The target was an SRPBCC family protein from Actinomycetes, possibly a single domain of it. The binder, an antibody Fv, addressed a site made mainly of strands, with contributions from helix and loops. Structures and binding outcomes alike were predictions, with each outcome resting on a modeled interface score and none on measurement.

Target sequence: MAVSSELSAEPEKVWARAIDPSGINDELRPLMRMTVPRGLPDFGLADPEPGNIGRSWLLLFGFLPFDYDDLNIVRLEPGRSFLERSSMLSMRLWEHERTLDPLGSDRCRLTDRVAWEPRLPLPGRLFRPLVRAIFKHRHRRLRRARYASNR

Starting design: VH: EVQLQQSGPGLVKPSQTLSLTCAISGDSITNDDAEWNWIRQSPSRGLEWLGRTFYNDKFINDYAVSVKSRITINPDTSKNQFSLQLNSVTPEDTAVYYCARKVGMTFRRRFLQEEVVWGQGTMVTVSS VL: QAVVTQPASVSGSPGQSITISCTGTSSDVGRYYLISWYQQHPGKAPKLIIYEDSKRRSGISYRFSGSKSGNTASLTISGLQAEDEANYYCSSGPRLESFGGGTKVTVL

Co-folded model of the target and the binder:
Amino acid sequence: MAVSSELSAEPEKVWARAIDPSGINDELRPLMRMTVPRGLPDFGLADPEPGNIGRSWLLLFGFLPFDYDDLNIVRLEPGRSFLERSSMLSMRLWEHERTLDPLGSDRCRLTDRVAWEPRLPLPGRLFRPLVRAIFKHRHRRLRRARYASNR
Amino acid sequence: EVQLQQSGPGLVKPSQTLSLTCAISGDSITNDDAEWNWIRQSPSRGLEWLGRTFYNDKFINDYAVSVKSRITINPDTSKNQFSLQLNSVTPEDTAVYYCARKVGMTFRRRFLQEEVVWGQGTMVTVSS
Amino acid sequence: QAVVTQPASVSGSPGQSITISCTGTSSDVGRYYLISWYQQHPGKAPKLIIYEDSKRRSGISYRFSGSKSGNTASLTISGLQAEDEANYYCSSGPRLESFGGGTKVTVL
């Protein structure tokens, strides 16, 4: 499943926000919040490495734990893309690729591709409307965000 | 089984437009897990990616910087195919042209995992 | 974009093992990118044989193995056979955008 948006901002500034925990949580607000694993530097502000990052809890409306994401980055192309392949309480496998395509000095396209396998013996396609709604919401917030700085 | 069938002329005169078509069977061009690519291969340049189209509520096209001013990729949902147009060709555009389907996610699609499916290739010579 | 380089040719005798290198021009290729390998026989389209550095595509012989150490990925063909004579390409990145120059494997 893919969701894509064109953004009127510098590719580098969009990338910095799009991989930063505070930027990611701004995308998710007010639906949920993801916690940052203890002791882990912000991978958008530090020199990130592929690998197991740690467990991030998903908090419904910012306070009620309902899931977790054992974050595992299998590929990171700086300024261009990352591929997460994680496990969650709800999902045996969760794959998320975020790709940034420069369209000019002040324009870019951000594309999220996701795939999953539920832990319950349910067809994965039953979750498609929910997952699509979440990423459509995230992209609506991405289009509204300010990219002048990470401050 | 997904198959890609290419068609188009193998000889094009300089300054004209190269036009190729890739017909898809066993999948839909609107499959939002797939990307539909054009790649060419020549002895001097090796394998060179030209561009792609993919569906996400609408068709989105990406083109290689080297050809961006001359290339157009046109998806056609009614014929389940996509075409390549490369304008103002020169002898340096002589190559074997391939269409290719790329599926990026492996765990959601048990029958289509990570596969790259290539068309048969079309030799295009640009000569006066 | 991550640019990778390959040797132009590698040769070996039947039954030997050969290794094809794929080296990034930037120090980050080994740390951040996944490498795929393609086999191409003359007159045919490329065929994916290895993805995600070391995973064999279904139906690919166990004689083919991939690895990555530092900034260099390697394709190893053990028990070399005449049918292995082909061009081999490495690719770095998530899409079909970046290919090495290719390596011609000759079976002596």
């Amino acid at each position: 499943m893919a969701v894509s948006s064109e953004l009127s901002a510098e590719p580098e500034k969009v990338w910095a926000r799009a991989i930063d925990p505070s930027g990611i949580n701004d995308e998710l607000r007010p639906l949920m919040r993801m916690t940052v694993p203890r002791g882990l530097p912000d991978f958008g502000l530090a020199d990130p490495e592929p690998g197991n990052i740690g467990r991030s809890w998903l908090l419904l409306f910012g306070f009620l734990p309902f899931d977790y994401d054992d974050l595992n980055i299998v590929r990171l192309e700086p300024g261009r893309s990352f591929l997460e392949r994680s496990s969650m309480l709800s999902m045996r496998l969760w794959e998320h690729e975020r790709t940034l395509d420069p369209l000019g000095s002040d324009r870019c396209r951000l594309t999220d591709r996701v795939a999953w396998e539920p832990r319950l013996p349910l067809p994965g396609r039953l979750f498609r409307p929910l997952v699509r709604a979440i990423f459509k919401h995230r992209h609506r917030r991405l289009r509204r965000a300010r990219y002048a700085s990470n401050r | 089984e997904v198959q890609l069938q290419q068609s188009g002329p193998g000889l094009v005169k300089p300054s004209q437009t190269l036009s190729l078509t890739c017909a898809i069977s066993g999948d839909s061009i609107t499959n939002d897990d797939a990307e539909w690519n054009w790649i060419r291969q020549s002895p001097s340049r090796g394998l060179e990616w030209l561009g792609r189209t993919f569906y996400n509520d609408k068709f989105i096209n990406d083109y290689a910087v080297s050809v961006k001013s001359r290339i157009t990729i046109n998806p056609d949902t009614s014929k389940n195919q996509f075409s390549l147009q490369l304008n103002s060709v020169t002898p340096e555009d002589t190559a074997v042209y391939y269409c290719a389907r790329k599926v990026g996610m492996t765990f959601r699609r048990r029958f289509l995992q990570e596969e790259v499916v290539w068309g048969q290739g079309t030799m295009v010579t640009v000569s006066s | 974009q991550a640019v990778v380089t390959q040797p132009a040719s590698v040769s070996g005798s039947p039954g030997q093992s050969i290794t094809i290198s794929c080296t990034g021009t930037s120090s980050d290729v080994g740390r951040y990118y996944l490498i795929s390998w393609y086999q191409q026989h003359p007159g045919k389209a490329p065929k994916l044989i290895i993805y995600e550095d070391s995973k064999r595509r279904s139906g690919i012989s166990y004689r083919f193995s991939g690895s990555k150490s530092g900034n260099t990925a390697s394709l190893t063909i053990s028990g070399l056979q005449a049918e292995d004579e082909a061009n081999y390409y490495c690719s770095s990145g998530p899409r079909l955008e970046s290919f090495g120059g290719g390596t011609k494997v000759t079976v002596l």

Numbering ran sequentially along each chain. Each round was compared with the reference, the best design up to that point.

## Round 1

Heavy D57N in CDR-H2 was paired with light E97T in CDR-L3. The aspartate had formed salt bridges with target R132 and K136, and the glutamate with target R80. The variant was predicted to bind more weakly. N57 only grazed K136 and T97 made no steady contact, so lost charge pairing was the likely cost.

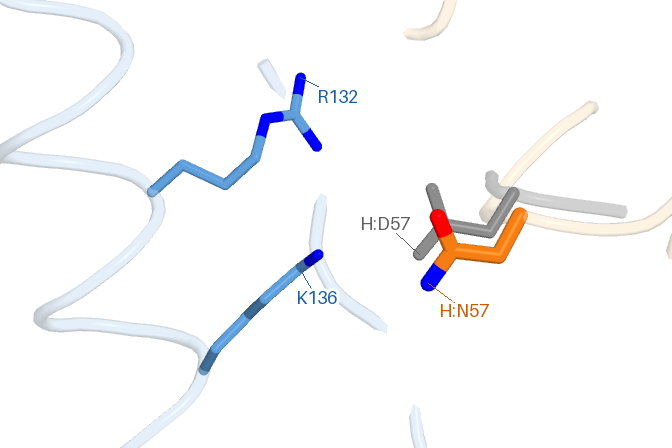
Heavy D57N near target R132 and K136, with the old side chain gray, the new one orange and target residues blue. Dashes in these pictures mark polar contacts in a single prediction; some don't hold up in repeat predictions, and the text doesn't count them.

## Round 2

Heavy F54L and D57T altered CDR-H2, where F54 had lightly touched target R109, T111 and R113, and D57 had paired with target R132 and K136. The design scored far below the reference and could not be placed confidently. Removing the acid beside that basic helix may again have contributed.

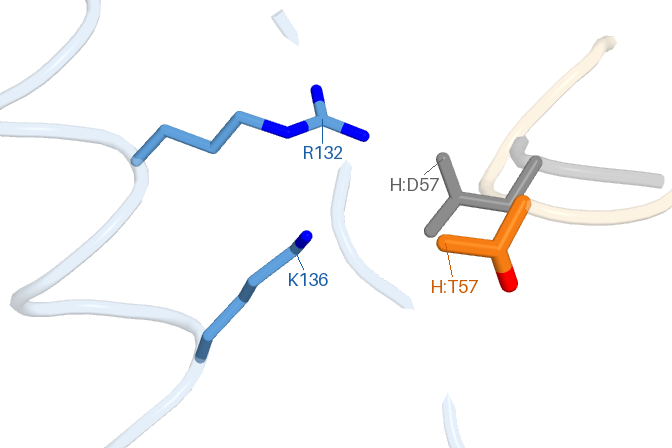
Heavy D57T with target R132 and K136.

## Round 3

Light Y33K replaced a CDR-L1 tyrosine lying against target E77. Light R95K replaced a CDR-L3 arginine that paired with target D101, close to the like charge of target R113. Together they were expected to hurt. Yet K33 gained a salt bridge with E77 and K95 kept the one with D101, so the contacts did not explain the decline.

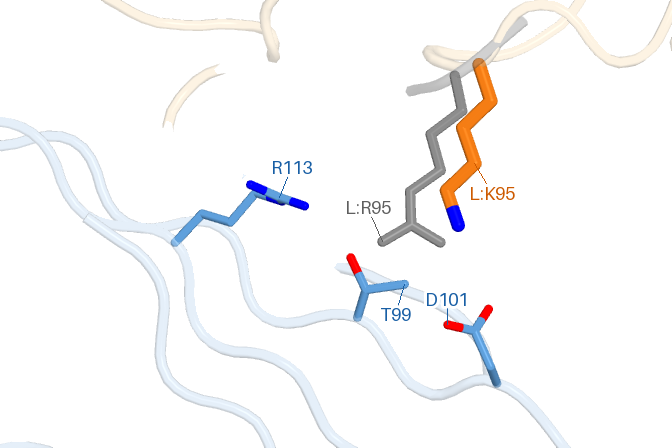
Light R95K with target T99, D101 and R113.

## Round 4

Light Y32L and E52L both introduced leucine. Y32 had hydrogen-bonded to target D47 and packed against P48, P50, L76 and P78, while E52 had paired with target R85. Much weaker binding was predicted, and no reliable pose emerged. Leucine offers no ring, hydroxyl or charge, which plausibly mattered at these partly polar patches.

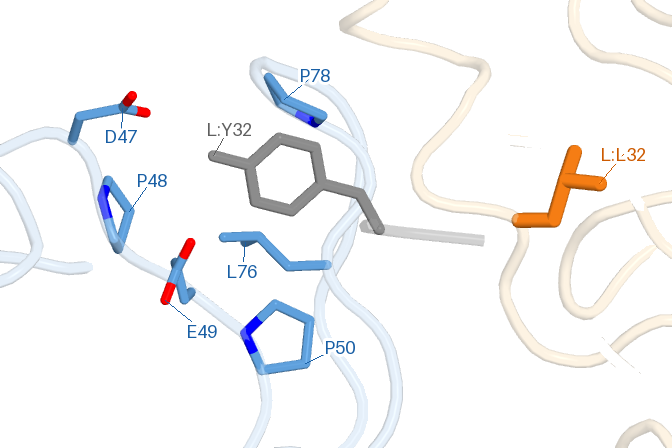
Light Y32L, overlaid on the reference pose, with target D47, P48, P50, L76 and P78.

## Round 5

Heavy T106S in CDR-H3 accompanied light R95M. The threonine's backbone had hydrogen-bonded to target E95, and the arginine had paired with target D101. The variant was far inferior by the score, its placement uncertain. Since serine retains the backbone groups, the lost charge was the likelier cause.

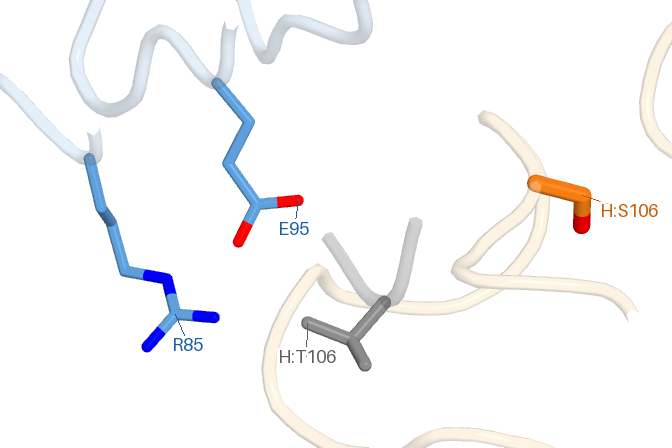
Heavy T106S, overlaid on the reference pose, with target R85 and E95.

## Round 6

Heavy F54W enlarged the ring that had skimmed target R109, T111 and R113, while heavy E115L changed a CDR-H3 residue with no steady contact. This design was predicted to bind more tightly and became the reference. W54 packed against T111 and R113, whereas L115 stayed clear of the target. The broader ring probably reached the strand surface better, though its effect was not isolated.

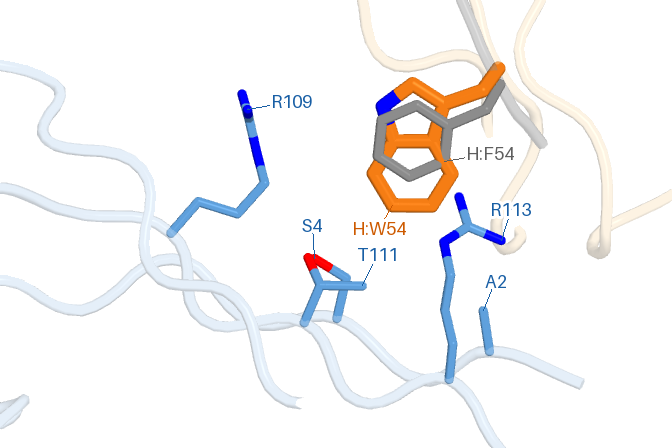
Heavy F54W with target S4, R109, T111 and R113.

## Round 7

Heavy F107Y added a hydroxyl to a CDR-H3 ring resting on target A115, and light R95I removed the partner of target D101. The pair was expected to hurt greatly, and the model found no dependable pose. As in round 5, an uncharged residue at light 95 was a plausible cause, leaving the tyrosine's effect unknown.

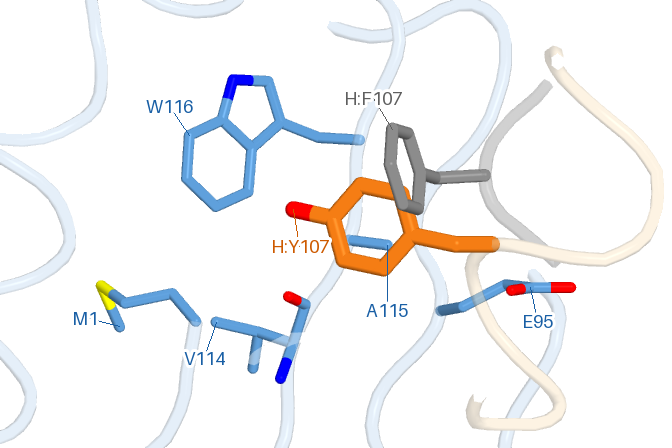
Heavy F107Y, overlaid on the reference pose, with target E95, A115 and W116.

## Round 8

Heavy Q113R was combined with light L34F. The glutamine had lacked steady contacts, and the leucine had lain against target R75. The variant scored above the reference and replaced it. Heavy R113 paired with target E97, despite approaching target R113, and F34 covered target L83 as well as R75. Light R95 also gained a salt bridge with target E77. Added packing or charge pairing could have accounted for the improvement.

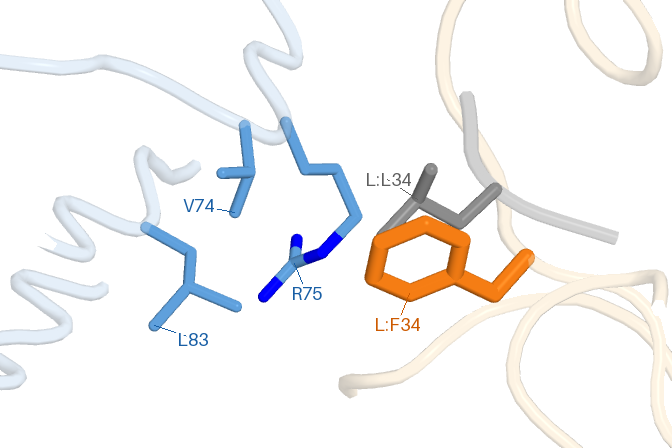
Light L34F with target V74, R75 and L83.

## Round 9

Heavy I60Y changed a CDR-H2 residue packed against target R109. Light Y33N changed the tyrosine that now both lay against and hydrogen-bonded to target E77. The design was predicted to bind much more weakly. Y60 added contact with target S4, but N33 only brushed target R75 and E77, suggesting that the smaller side chain left E77 poorly covered.

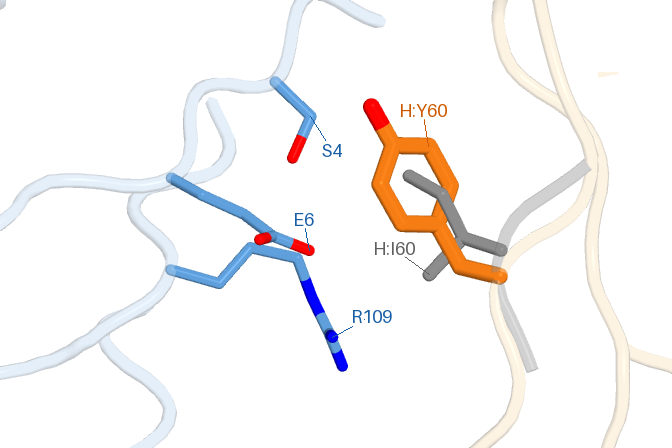
Heavy I60Y with target S4, E6 and R109.

## Round 10

Heavy N56W and M105N were introduced together. N56 had contacted target V3 and S4, hydrogen-bonding to the S4 backbone, and M105 had spanned target E95, R113, V114 and A115. The variant scored about level with the reference, which was retained. W56 extended to target A2 and R132, while N105 lost steady contact and heavy D57 released target K136. Gains and losses may have canceled.

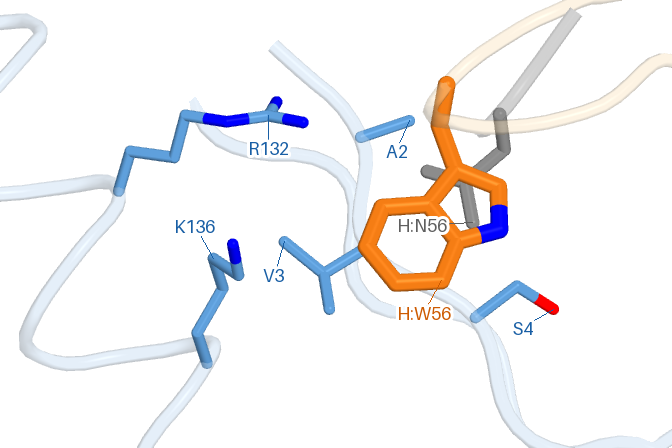
Heavy N56W with target A2, V3, S4, R132 and K136.

## Round 11

Heavy D32R reversed a CDR-H1 charge paired with target R128 and R132, and light Y33F removed the hydroxyl beside target E77. The result fell far below the reference in score, without a trustworthy pose. Repulsion between the new arginine and the basic helix was a likely factor.

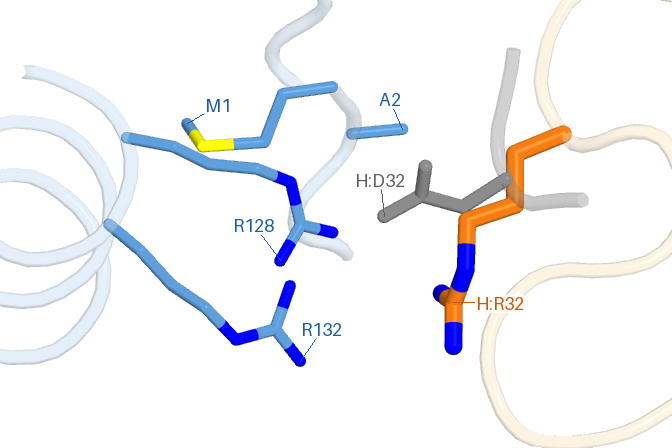
Heavy D32R with target M1, A2, R128 and R132.

## Round 12

Light Y33F, at the target E77 contact, was next paired with heavy I60R, at the target R109 contact. This combination was inferior by the score. The pose shifted, and heavy R113 lost its salt bridge with target E97. F33 still packed against E77 but no longer hydrogen-bonded to it, while R60 lay against target S4 and R109. Either the missing hydroxyl or the added positive charge could have been responsible.

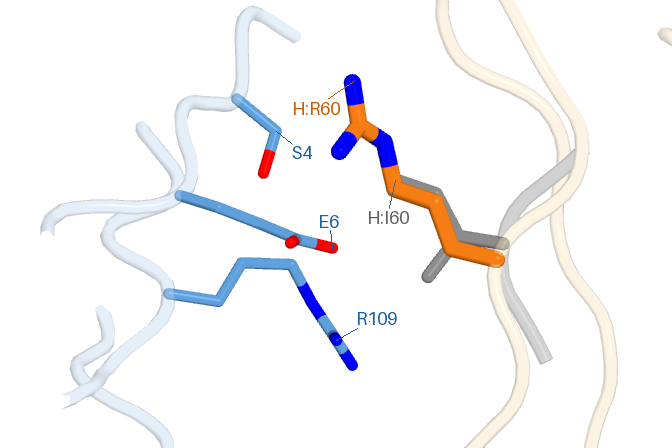
Heavy I60R with target S4, E6 and R109.

## Round 13

Heavy I60T and N61R changed the isoleucine against target R109 and its neighbor, which had no steady contact. Predicted binding was essentially unchanged, and the reference stood. T60 kept the packing and R61 scarcely reached R109, suggesting that a smaller branched residue sufficed at position 60.

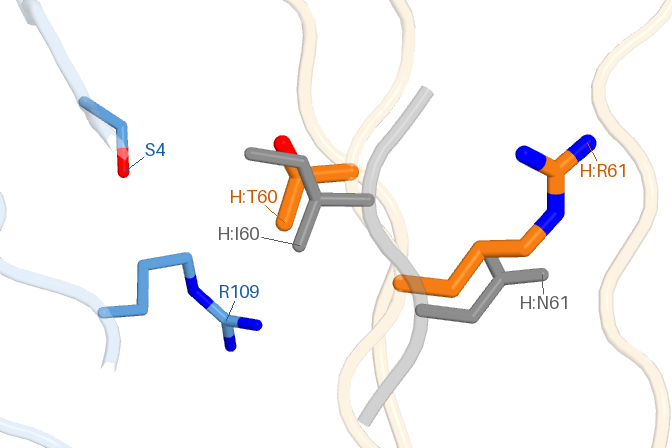
Heavy I60T and N61R with target S4 and R109.

## Round 14

Heavy N56A and F111V shortened side chains that had contacted target V3 and S4, and target E95, respectively. The variant was superior by the score and became the reference. A56 packed against target A2 and V3, and V111 made no steady contact. Heavy D32 gave up its salt bridge with target R132 but gained contact with M1 and a hydrogen bond to the A2 backbone. Reduced bulk may have let the heavy chain settle against the target's first strand.

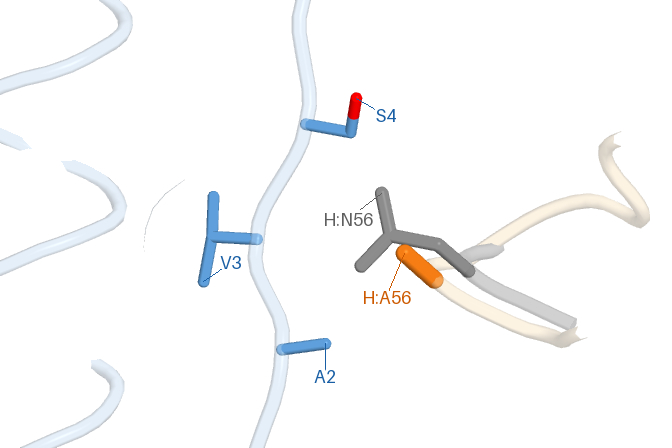
Heavy N56A with target A2, V3 and S4.

## The resulting design

The round 14 design was the best overall, with a confidently modeled interface, and was predicted to bind far more tightly than the start. It carried heavy F54W, N56A, F111V, Q113R and E115L, and light L34F. The round 8 salt bridge between heavy R113 and target E97 was not among its contacts.

Final design: VH: EVQLQQSGPGLVKPSQTLSLTCAISGDSITNDDAEWNWIRQSPSRGLEWLGRTWYADKFINDYAVSVKSRITINPDTSKNQFSLQLNSVTPEDTAVYYCARKVGMTFRRRVLRELVVWGQGTMVTVSS VL: QAVVTQPASVSGSPGQSITISCTGTSSDVGRYYFISWYQQHPGKAPKLIIYEDSKRRSGISYRFSGSKSGNTASLTISGLQAEDEANYYCSSGPRLESFGGGTKVTVL

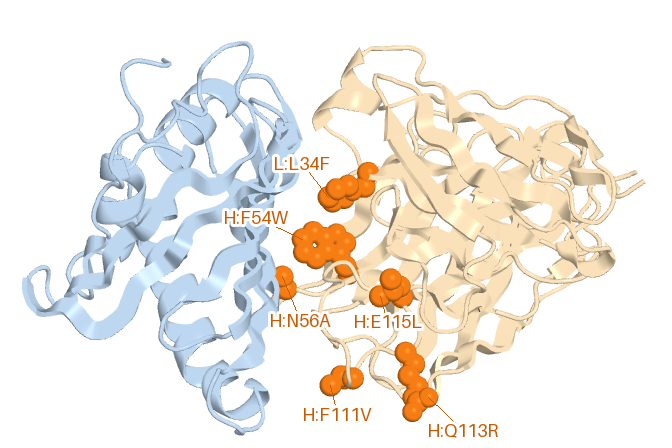
The final complex, with the target pale blue, the binder pale orange and side chains differing from the start as orange spheres.

## What the predictions favored

Because substitutions came in pairs, each positional preference remained an inference. The predictions favored acids at heavy 32 and 57, facing target R128, R132 and K136, and arginine at light 95, between target E77 and D101. Heavy E35, heavy D62 and light E52 supplied further acids for target R113, R109 and R85.

Around these charges, they favored aromatic packing: heavy W54 on target T111 and R113, light F34 on target R75 and L83, and light Y32 and Y33 around target E77 and P78. Heavy M105 and F107 covered the strands near target E95. Alanine suited heavy 56, and isoleucine or threonine served at heavy 60.

The changes to avoid were neutralizing or reversing the acids facing the helix, replacing either of those light-chain tyrosines, and substituting light R95, even with lysine. Every variant containing such a change scored below its reference.